Nanobody substitutions against a helix-turn-helix protein

The target is a helix-turn-helix protein from Alphaproteobacteria.

Target sequence: MLDVTAESHNQSETLDLNALSASSFLTRVQLAPVIGFSLQTLKRWAGEGKGPRITYLENRPRYQVSDVLDWIEEGRK

Starting nanobody, numbered sequentially along the chain: QLQLVESGGGLVQAGGSMRLSCAASRNINILEVGWHRQAPGKQRELVAKILIVRITYADSVKGRFTISRDNTKNTVYLQMNSLKVEDTAVYYCAALPLGERDPYWGQGTQVTVSS

Computed backbone of the complex, before any changes:
């Protein structure tokens, strides 16, 4: 089990996948390692209308887990 | 690096039940874990999987099989009820760790359902 320590100020966050629900929201920093792409790629896809669906909360991009799962499954067709 | 060990297979009569286990050698975040099976002369097919929080079953096993996970034991289970002769196959555990492109596979466990 990865030890999740939330008190660090580093750039990456350790994500416990077992604590997520379909309604959970992820930042780009959190999502990037989950799907194996760079933060830069996620930003580029957002501008191109590609990648997982984005929900903007207070003008900040968020990725709902259910939308990420839909995107992963669609890419496997 | 990640090793998966299946157990629980064997011989069972039709209508019976069996539980397969897949123990992972390391406690790491797993993006997707599941069970596949391959019957003689057929291609390997998905049986059940957990993608983060989403569970998917093959139509042929819905209502009879249940996939579950115990994160404290790094183990995934497949509970198989109402077994049929056509469920006879080698069952493989597969796990895709966070940030990796290819899944790891176990060596397989034989399940034989006799009439």
């Amino acid at each position: 089990m990865l030890d999740v320590t939330a008190e660090s100020h580093n750039q990456s966050e350790t994500l416990d996948l077992n604590a997520l629900s379909a309604s959970s929201f992820l930042t780009r920093v959190q999502l990037a390692p989950v799907i194996g792409f760079s933060l830069q790629t996620l930003k580029r896809w957002a501008g191109e209308g590609k990648g997982p669906r984005i929900t903007y909360l207070e003008n900040r991009p968020r990725y709902q887990v259910s939308d990420v799962l839909d995107w992963i499954e669609e890419g496997r067709k | 690096q990640l090793q998966l060990v299946e157990s629980g297979g064997g011989l069972v009569q039709a209508g019976g039940s069996m539980r397969l286990s897949c123990a992972a050698s390391r406690n790491i975040n797993i993006l997707e874990v599941g069970w596949h099976r391959q019957a003689p002369g057929k291609q390997r097919e998905l049986v059940a999987k957990i993608l983060i929080v989403r569970i998917t079953y093959a139509d042929s096993v819905k209502g009879r099989f249940t996939i579950s996970r115990d994160n404290t034991k790094n183990t995934v289970y497949l509970q198989m009820n109402s077994l049929k002769v056509e469920d006879t196959a080698v069952y493989y555990c597969a796990a895709l760790p966070l940030g990796e492109r290819d899944p790891y596979w176990g060596q397989g466990t034989q399940v034989t359902v006799s009439s």

All structures and outcomes here are computed predictions about the binding interface, not measurements.

The first mutant is R54N. In the binder's CDR2, Arg54 lies against target Leu69 and forms a salt bridge with Asp70. Predicted affinity falls sharply, and the starting design remains the baseline. The mutant has no reliable pose, but a short, neutral asparagine probably replaces neither the charge pairing nor the packing.

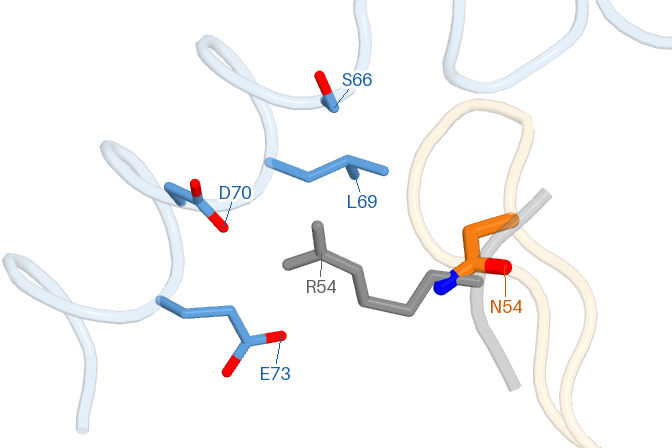
R54N near target Ser66, Leu69, Asp70 and Glu73, with the old side chain gray, the new one orange and target residues blue. Each close-up shows one of several predicted models, with close polar atoms joined by dashes; a bond that most other predictions lack is treated as absent in the text.

Next is I30N+L51Y. Ile30 in CDR1 only grazes target Leu17, while Leu51 in CDR2 rests on target Leu69 and Glu73. The pair ranks far lower and is dropped. Its placement is uncertain. Tyrosine may be too bulky at 51, though the polar asparagine could also be responsible.

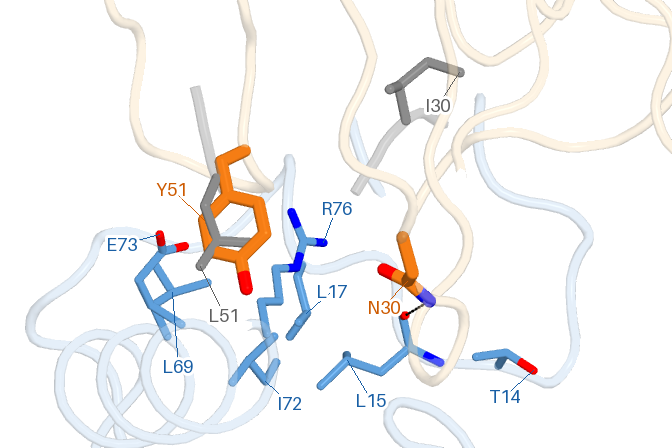
I30N+L51Y with target Thr14, Leu15, Leu17, Leu69, Ile72, Glu73 and Arg76.

K49E+V53Y alters two CDR2 residues: Lys49, close to the like charge of target Arg76, and Val53, which touches target Leu20, Ser21 and Ala22. The mutant is predicted to be strongly deleterious and is set aside. No convincing complex emerges. Glutamate should relieve the repulsion, so crowding by tyrosine is a plausible cause, but the two effects cannot be separated.

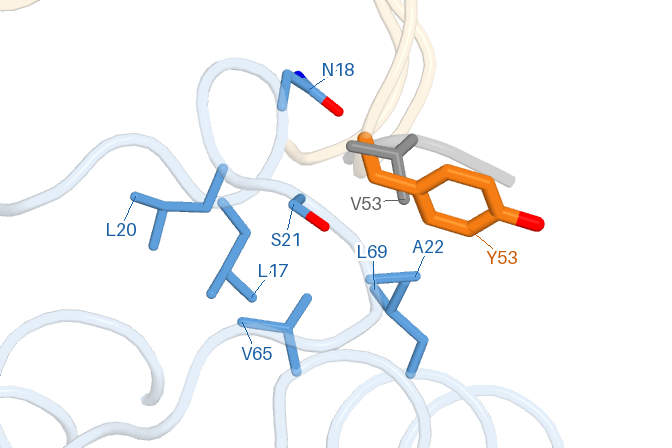
V53Y with target Leu17, Asn18, Leu20, Ser21, Ala22, Val65 and Leu69.

I30Y+I52L replaces binder Ile30, at the edge of target Leu17, and CDR2 Ile52, which contacts target Leu69. It outperforms in silico and becomes the baseline. The pose shifts, with Tyr30 covering target Leu17, Pro33 and Val34, and Leu52 spanning target Val34 and Leu69. Binder Glu32 and Leu96 gain packing against target Arg76, as does framework Asn71 against target Leu17. Binder Lys49 moves away from Arg76, and binder Leu51 loses target Glu73. Broader hydrophobic coverage likely helps, though neither substitution can be credited alone.

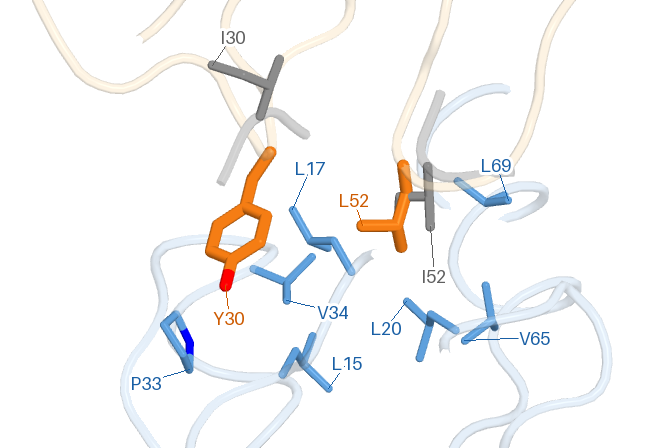
I30Y+I52L with target Leu15, Leu17, Leu20, Pro33, Val34, Val65 and Leu69.

In E32Y+V53A, CDR1 gives up Glu32, which packs and pairs its charge with target Arg76, and CDR2 gives up the valine against target Leu20, Ser21 and Ala22. The mutant ranks lower and is not kept. Its contacts cannot be assigned reliably. The lost salt bridge, the smaller side chain at 53, or both may account for the drop.

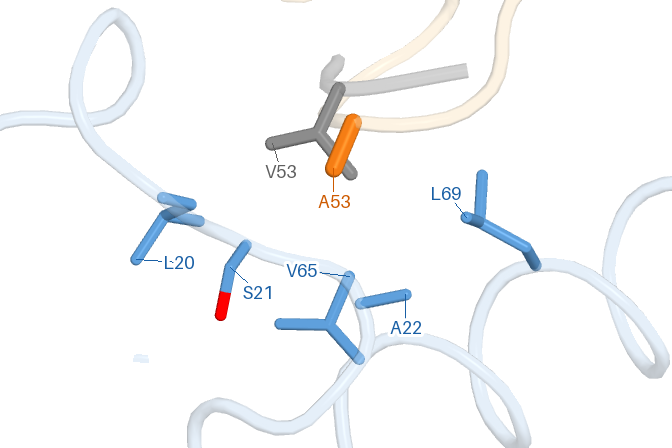
V53A with target Leu20, Ser21, Ala22, Val65 and Leu69.

Y30R exchanges the binder tyrosine lying over target Leu17, Pro33 and Val34. It is expected to reduce affinity greatly, so Tyr30 stays. There is no dependable pose, but a charged group presumably suits this nonpolar patch poorly, since burying it costs hydration.

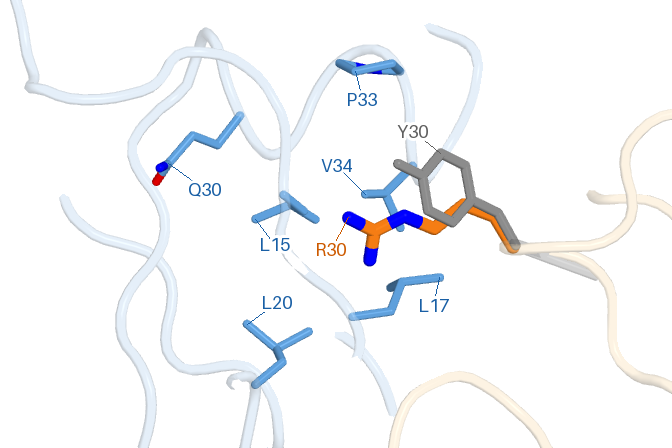
Y30R laid onto the earlier design's pose, with target Leu15, Leu17, Leu20, Gln30, Pro33 and Val34.

L51F changes binder Leu51, which now sits against Leu69 and Ile72 on a target helix. The mutant underperforms in silico by a wide margin, and leucine is retained. The binding mode is unresolved. Together with the earlier tyrosine mutant, this suggests that a rigid aromatic ring does not fit here.

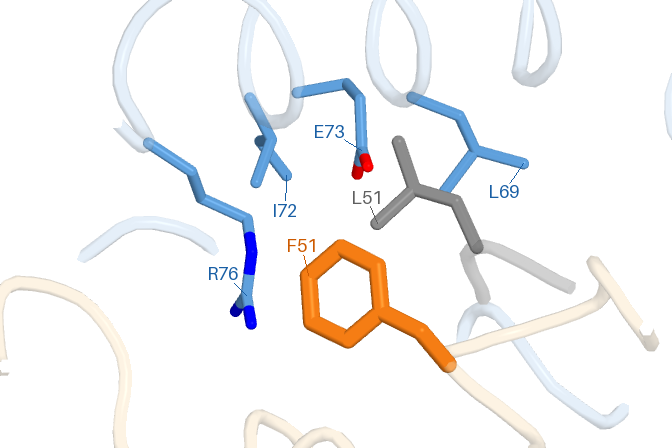
L51F with target Leu69, Ile72, Glu73 and Arg76.

G99S adds a side chain in CDR3, where Gly99 has no persistent contact with the target. Predicted affinity rises, and the substitution joins the baseline. Ser99 meets Gly36 and Phe37 in a target loop. Elsewhere, binder Leu51 regains target Glu73 and binder Lys49 again approaches target Arg76. Binder Glu32 loses its packing against Arg76, and binder Asn71 loses both target Leu17 and its hydrogen bond to Asn18. The new loop contact, perhaps with a less flexible CDR3, seems to outweigh these costs.

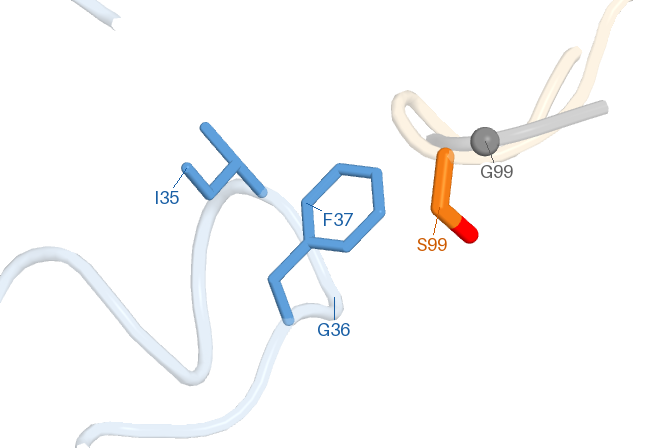
G99S with the old binder laid onto the new pose, beside target Ile35, Gly36 and Phe37.

S99V replaces that same serine, next to target Gly36 and Phe37. It is predicted to be neutral, and the baseline keeps Ser99. Valine touches target Ile35, Phe37 and Trp71, and binder Leu98 gains a backbone hydrogen bond to target Arg76. A small side chain apparently suffices, with or without a hydroxyl.

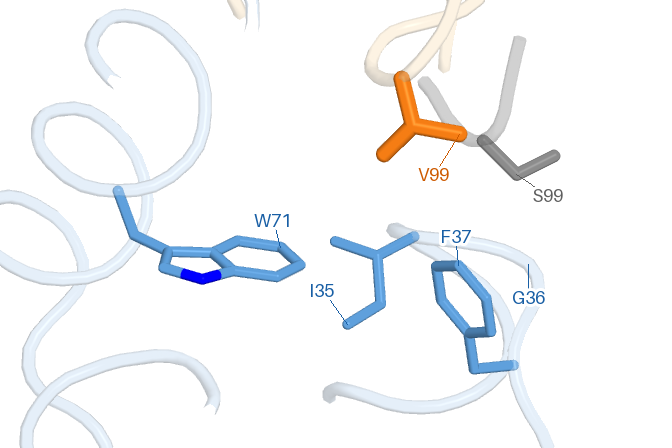
S99V with target Ile35, Gly36, Phe37 and Trp71.

V53L lengthens the binder side chain facing target Leu20, Ser21 and Ala22. It ranks far below the baseline and is discarded. Leucine keeps those neighbors and adds target Val65 and Leu69, while binder Tyr30 reaches target Leu15. The contacts do not explain the loss, although the site may prefer valine's compact shape.

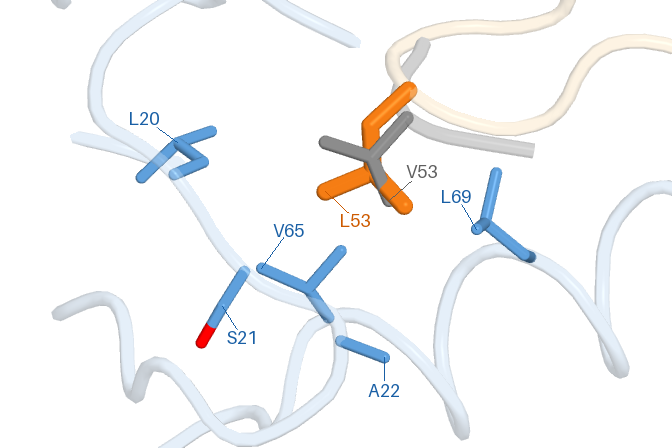
V53L with target Leu20, Ser21, Ala22, Val65 and Leu69.

L98V shortens a CDR3 residue that leans on target Ile35. The substitution is predicted to be beneficial and is carried forward. Val98 contacts both Ile35 and Ile72 of the target, and binder Tyr30 picks up target Leu15. Binder Lys49 withdraws from target Arg76, and binder Leu51 from target Glu73. Valine may nest better between the isoleucines, and reduced charge repulsion could contribute.

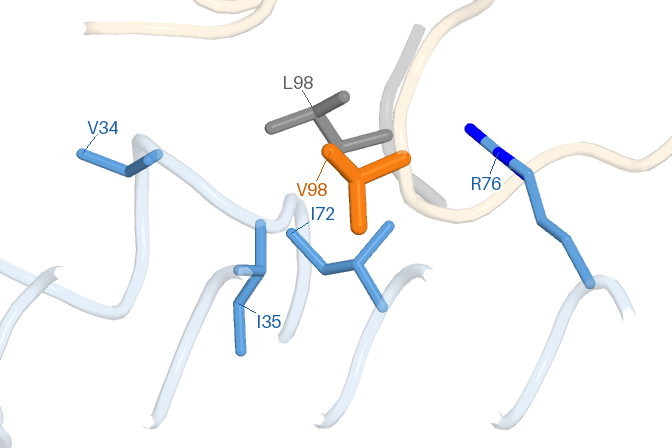
L98V with target Val34, Ile35, Ile72 and Arg76.

Y30K puts lysine where binder Tyr30 meets target Leu15, Pro33 and Val34. Predicted affinity falls steeply, leaving the baseline unchanged. As with arginine, the binder cannot be placed with confidence, which again suggests that this patch disfavors a positive charge.

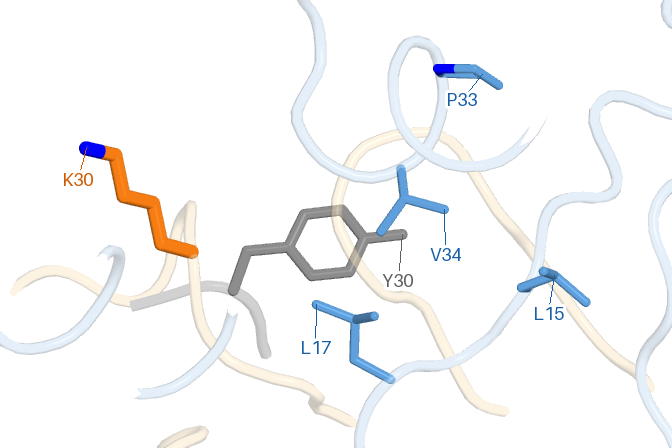
Y30K with target Leu15, Leu17, Pro33 and Val34.

S99G removes the binder side chain touching target Gly36 and Phe37. The reversion underperforms in silico, so serine stays. Glycine makes no lasting contact, although binder Asn71 recovers its hydrogen bond to target Asn18. A side chain at 99 appears to matter with Val98 present too.

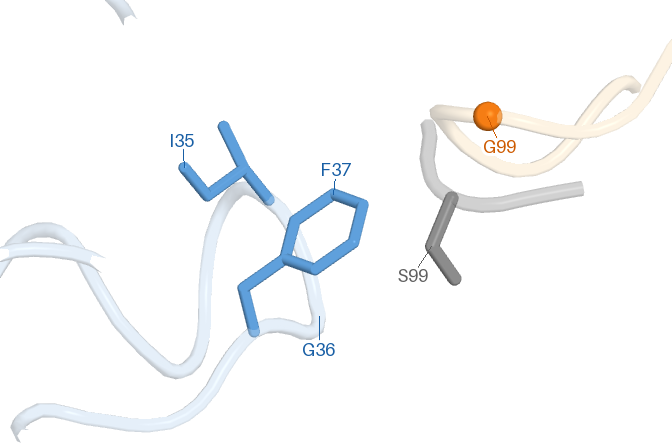
S99G with target Ile35, Gly36 and Phe37.

L31D introduces a charge in CDR1, where Leu31 has no consistent target partner. The mutant ranks higher and becomes the baseline. Asp31 has no such partner either, so contacts offer no explanation. An effect on loop conformation or solvent exposure is possible.

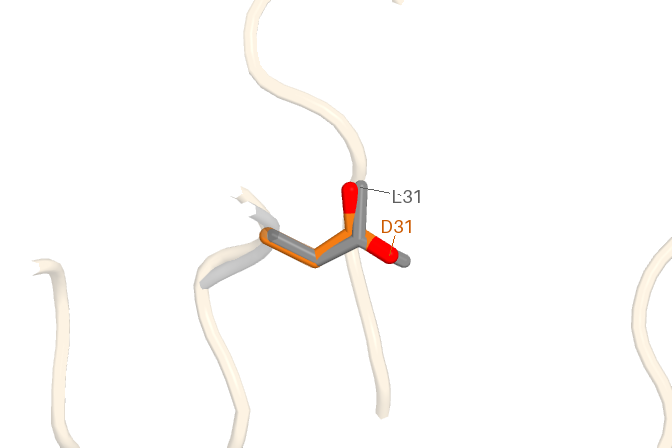
L31D, with no target residue close enough to be drawn.

L96I swaps the CDR3 leucine resting against target Arg76 for its isomer. It is expected to reduce affinity and is not adopted. Ile96 still touches Arg76, leaving the cause unclear. Branching nearer the backbone may suit the loop less well.

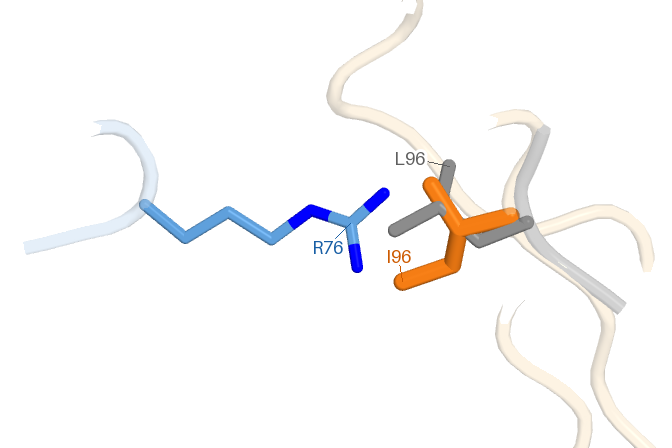
L96I with target Arg76.

Y30F+S99G removes the hydroxyl of binder Tyr30, now over target Leu15, Leu17, Pro33 and Val34, and the side chain of binder Ser99, beside target Gly36 and Phe37. The pair is predicted to be deleterious, and the baseline stands. Phe30 keeps the same neighbors, but Gly99 loses the target loop and binder Pro97 loses its backbone hydrogen bond to target Arg76. S99G alone also ranks lower, so it could explain the result, and the value of the tyrosine hydroxyl remains open.

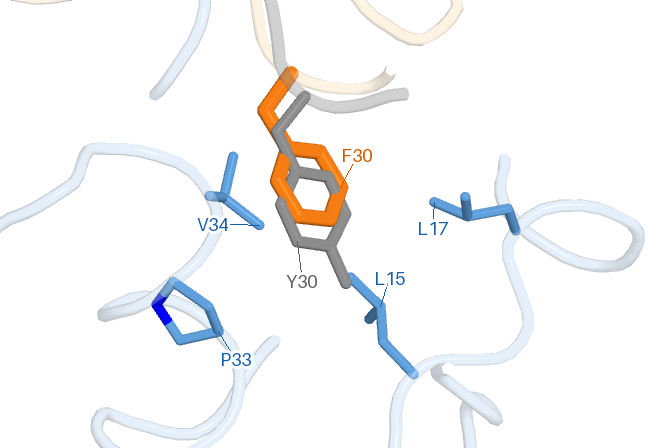
Y30F with target Leu15, Leu17, Pro33 and Val34.

The best design overall is I30Y+L31D+I52L+L98V+G99S. It ranks far above the start and has a confidently predicted interface.

Final sequence: QLQLVESGGGLVQAGGSMRLSCAASRNINYDEVGWHRQAPGKQRELVAKILLVRITYADSVKGRFTISRDNTKNTVYLQMNSLKVEDTAVYYCAALPVSERDPYWGQGTQVTVSS

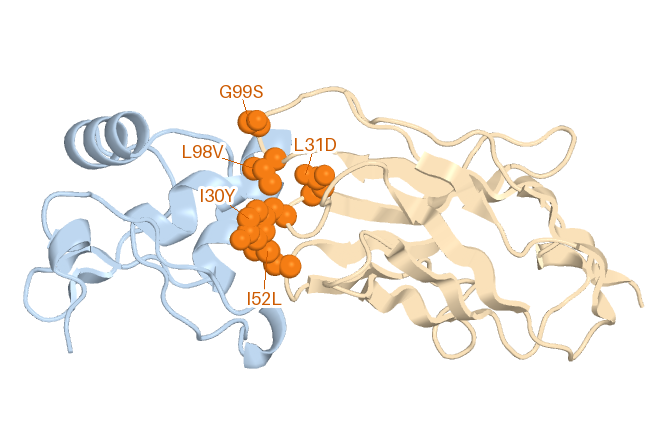
The final complex, with the target pale blue, the binder pale orange and side chains that differ from the start as orange spheres.

Against this target, the predictions favor closely fitted hydrophobic contacts flanked by salt bridges. Binder position 30 suits an aromatic ring, here tyrosine, over target Leu15, Leu17, Pro33 and Val34. CDR2 does best with aliphatic side chains: Leu51 against target Leu69 and Ile72, Leu52 against target Leu20, Val34 and Leu69, and Val53 against the target loop from Leu20 to Ala22. Binder Arg54 pairs with target Asp70 and Glu73, and binder Glu32 with target Arg76.

In CDR3, the favored arrangement has Leu96 and the Pro97 backbone holding target Arg76, Val98 against target Ile35 and Ile72, and serine or valine at 99 reaching target Phe37. Away from direct contact, aspartate is preferred to leucine at binder position 31. The predictions argue against a positive charge at binder position 30, an aromatic ring at 51, enlarging Val53, trading Arg54 for asparagine, isoleucine at 96 and glycine at 99. Shape appears to matter more than added contact, as leucine at 53 touches more of the target yet ranks far lower.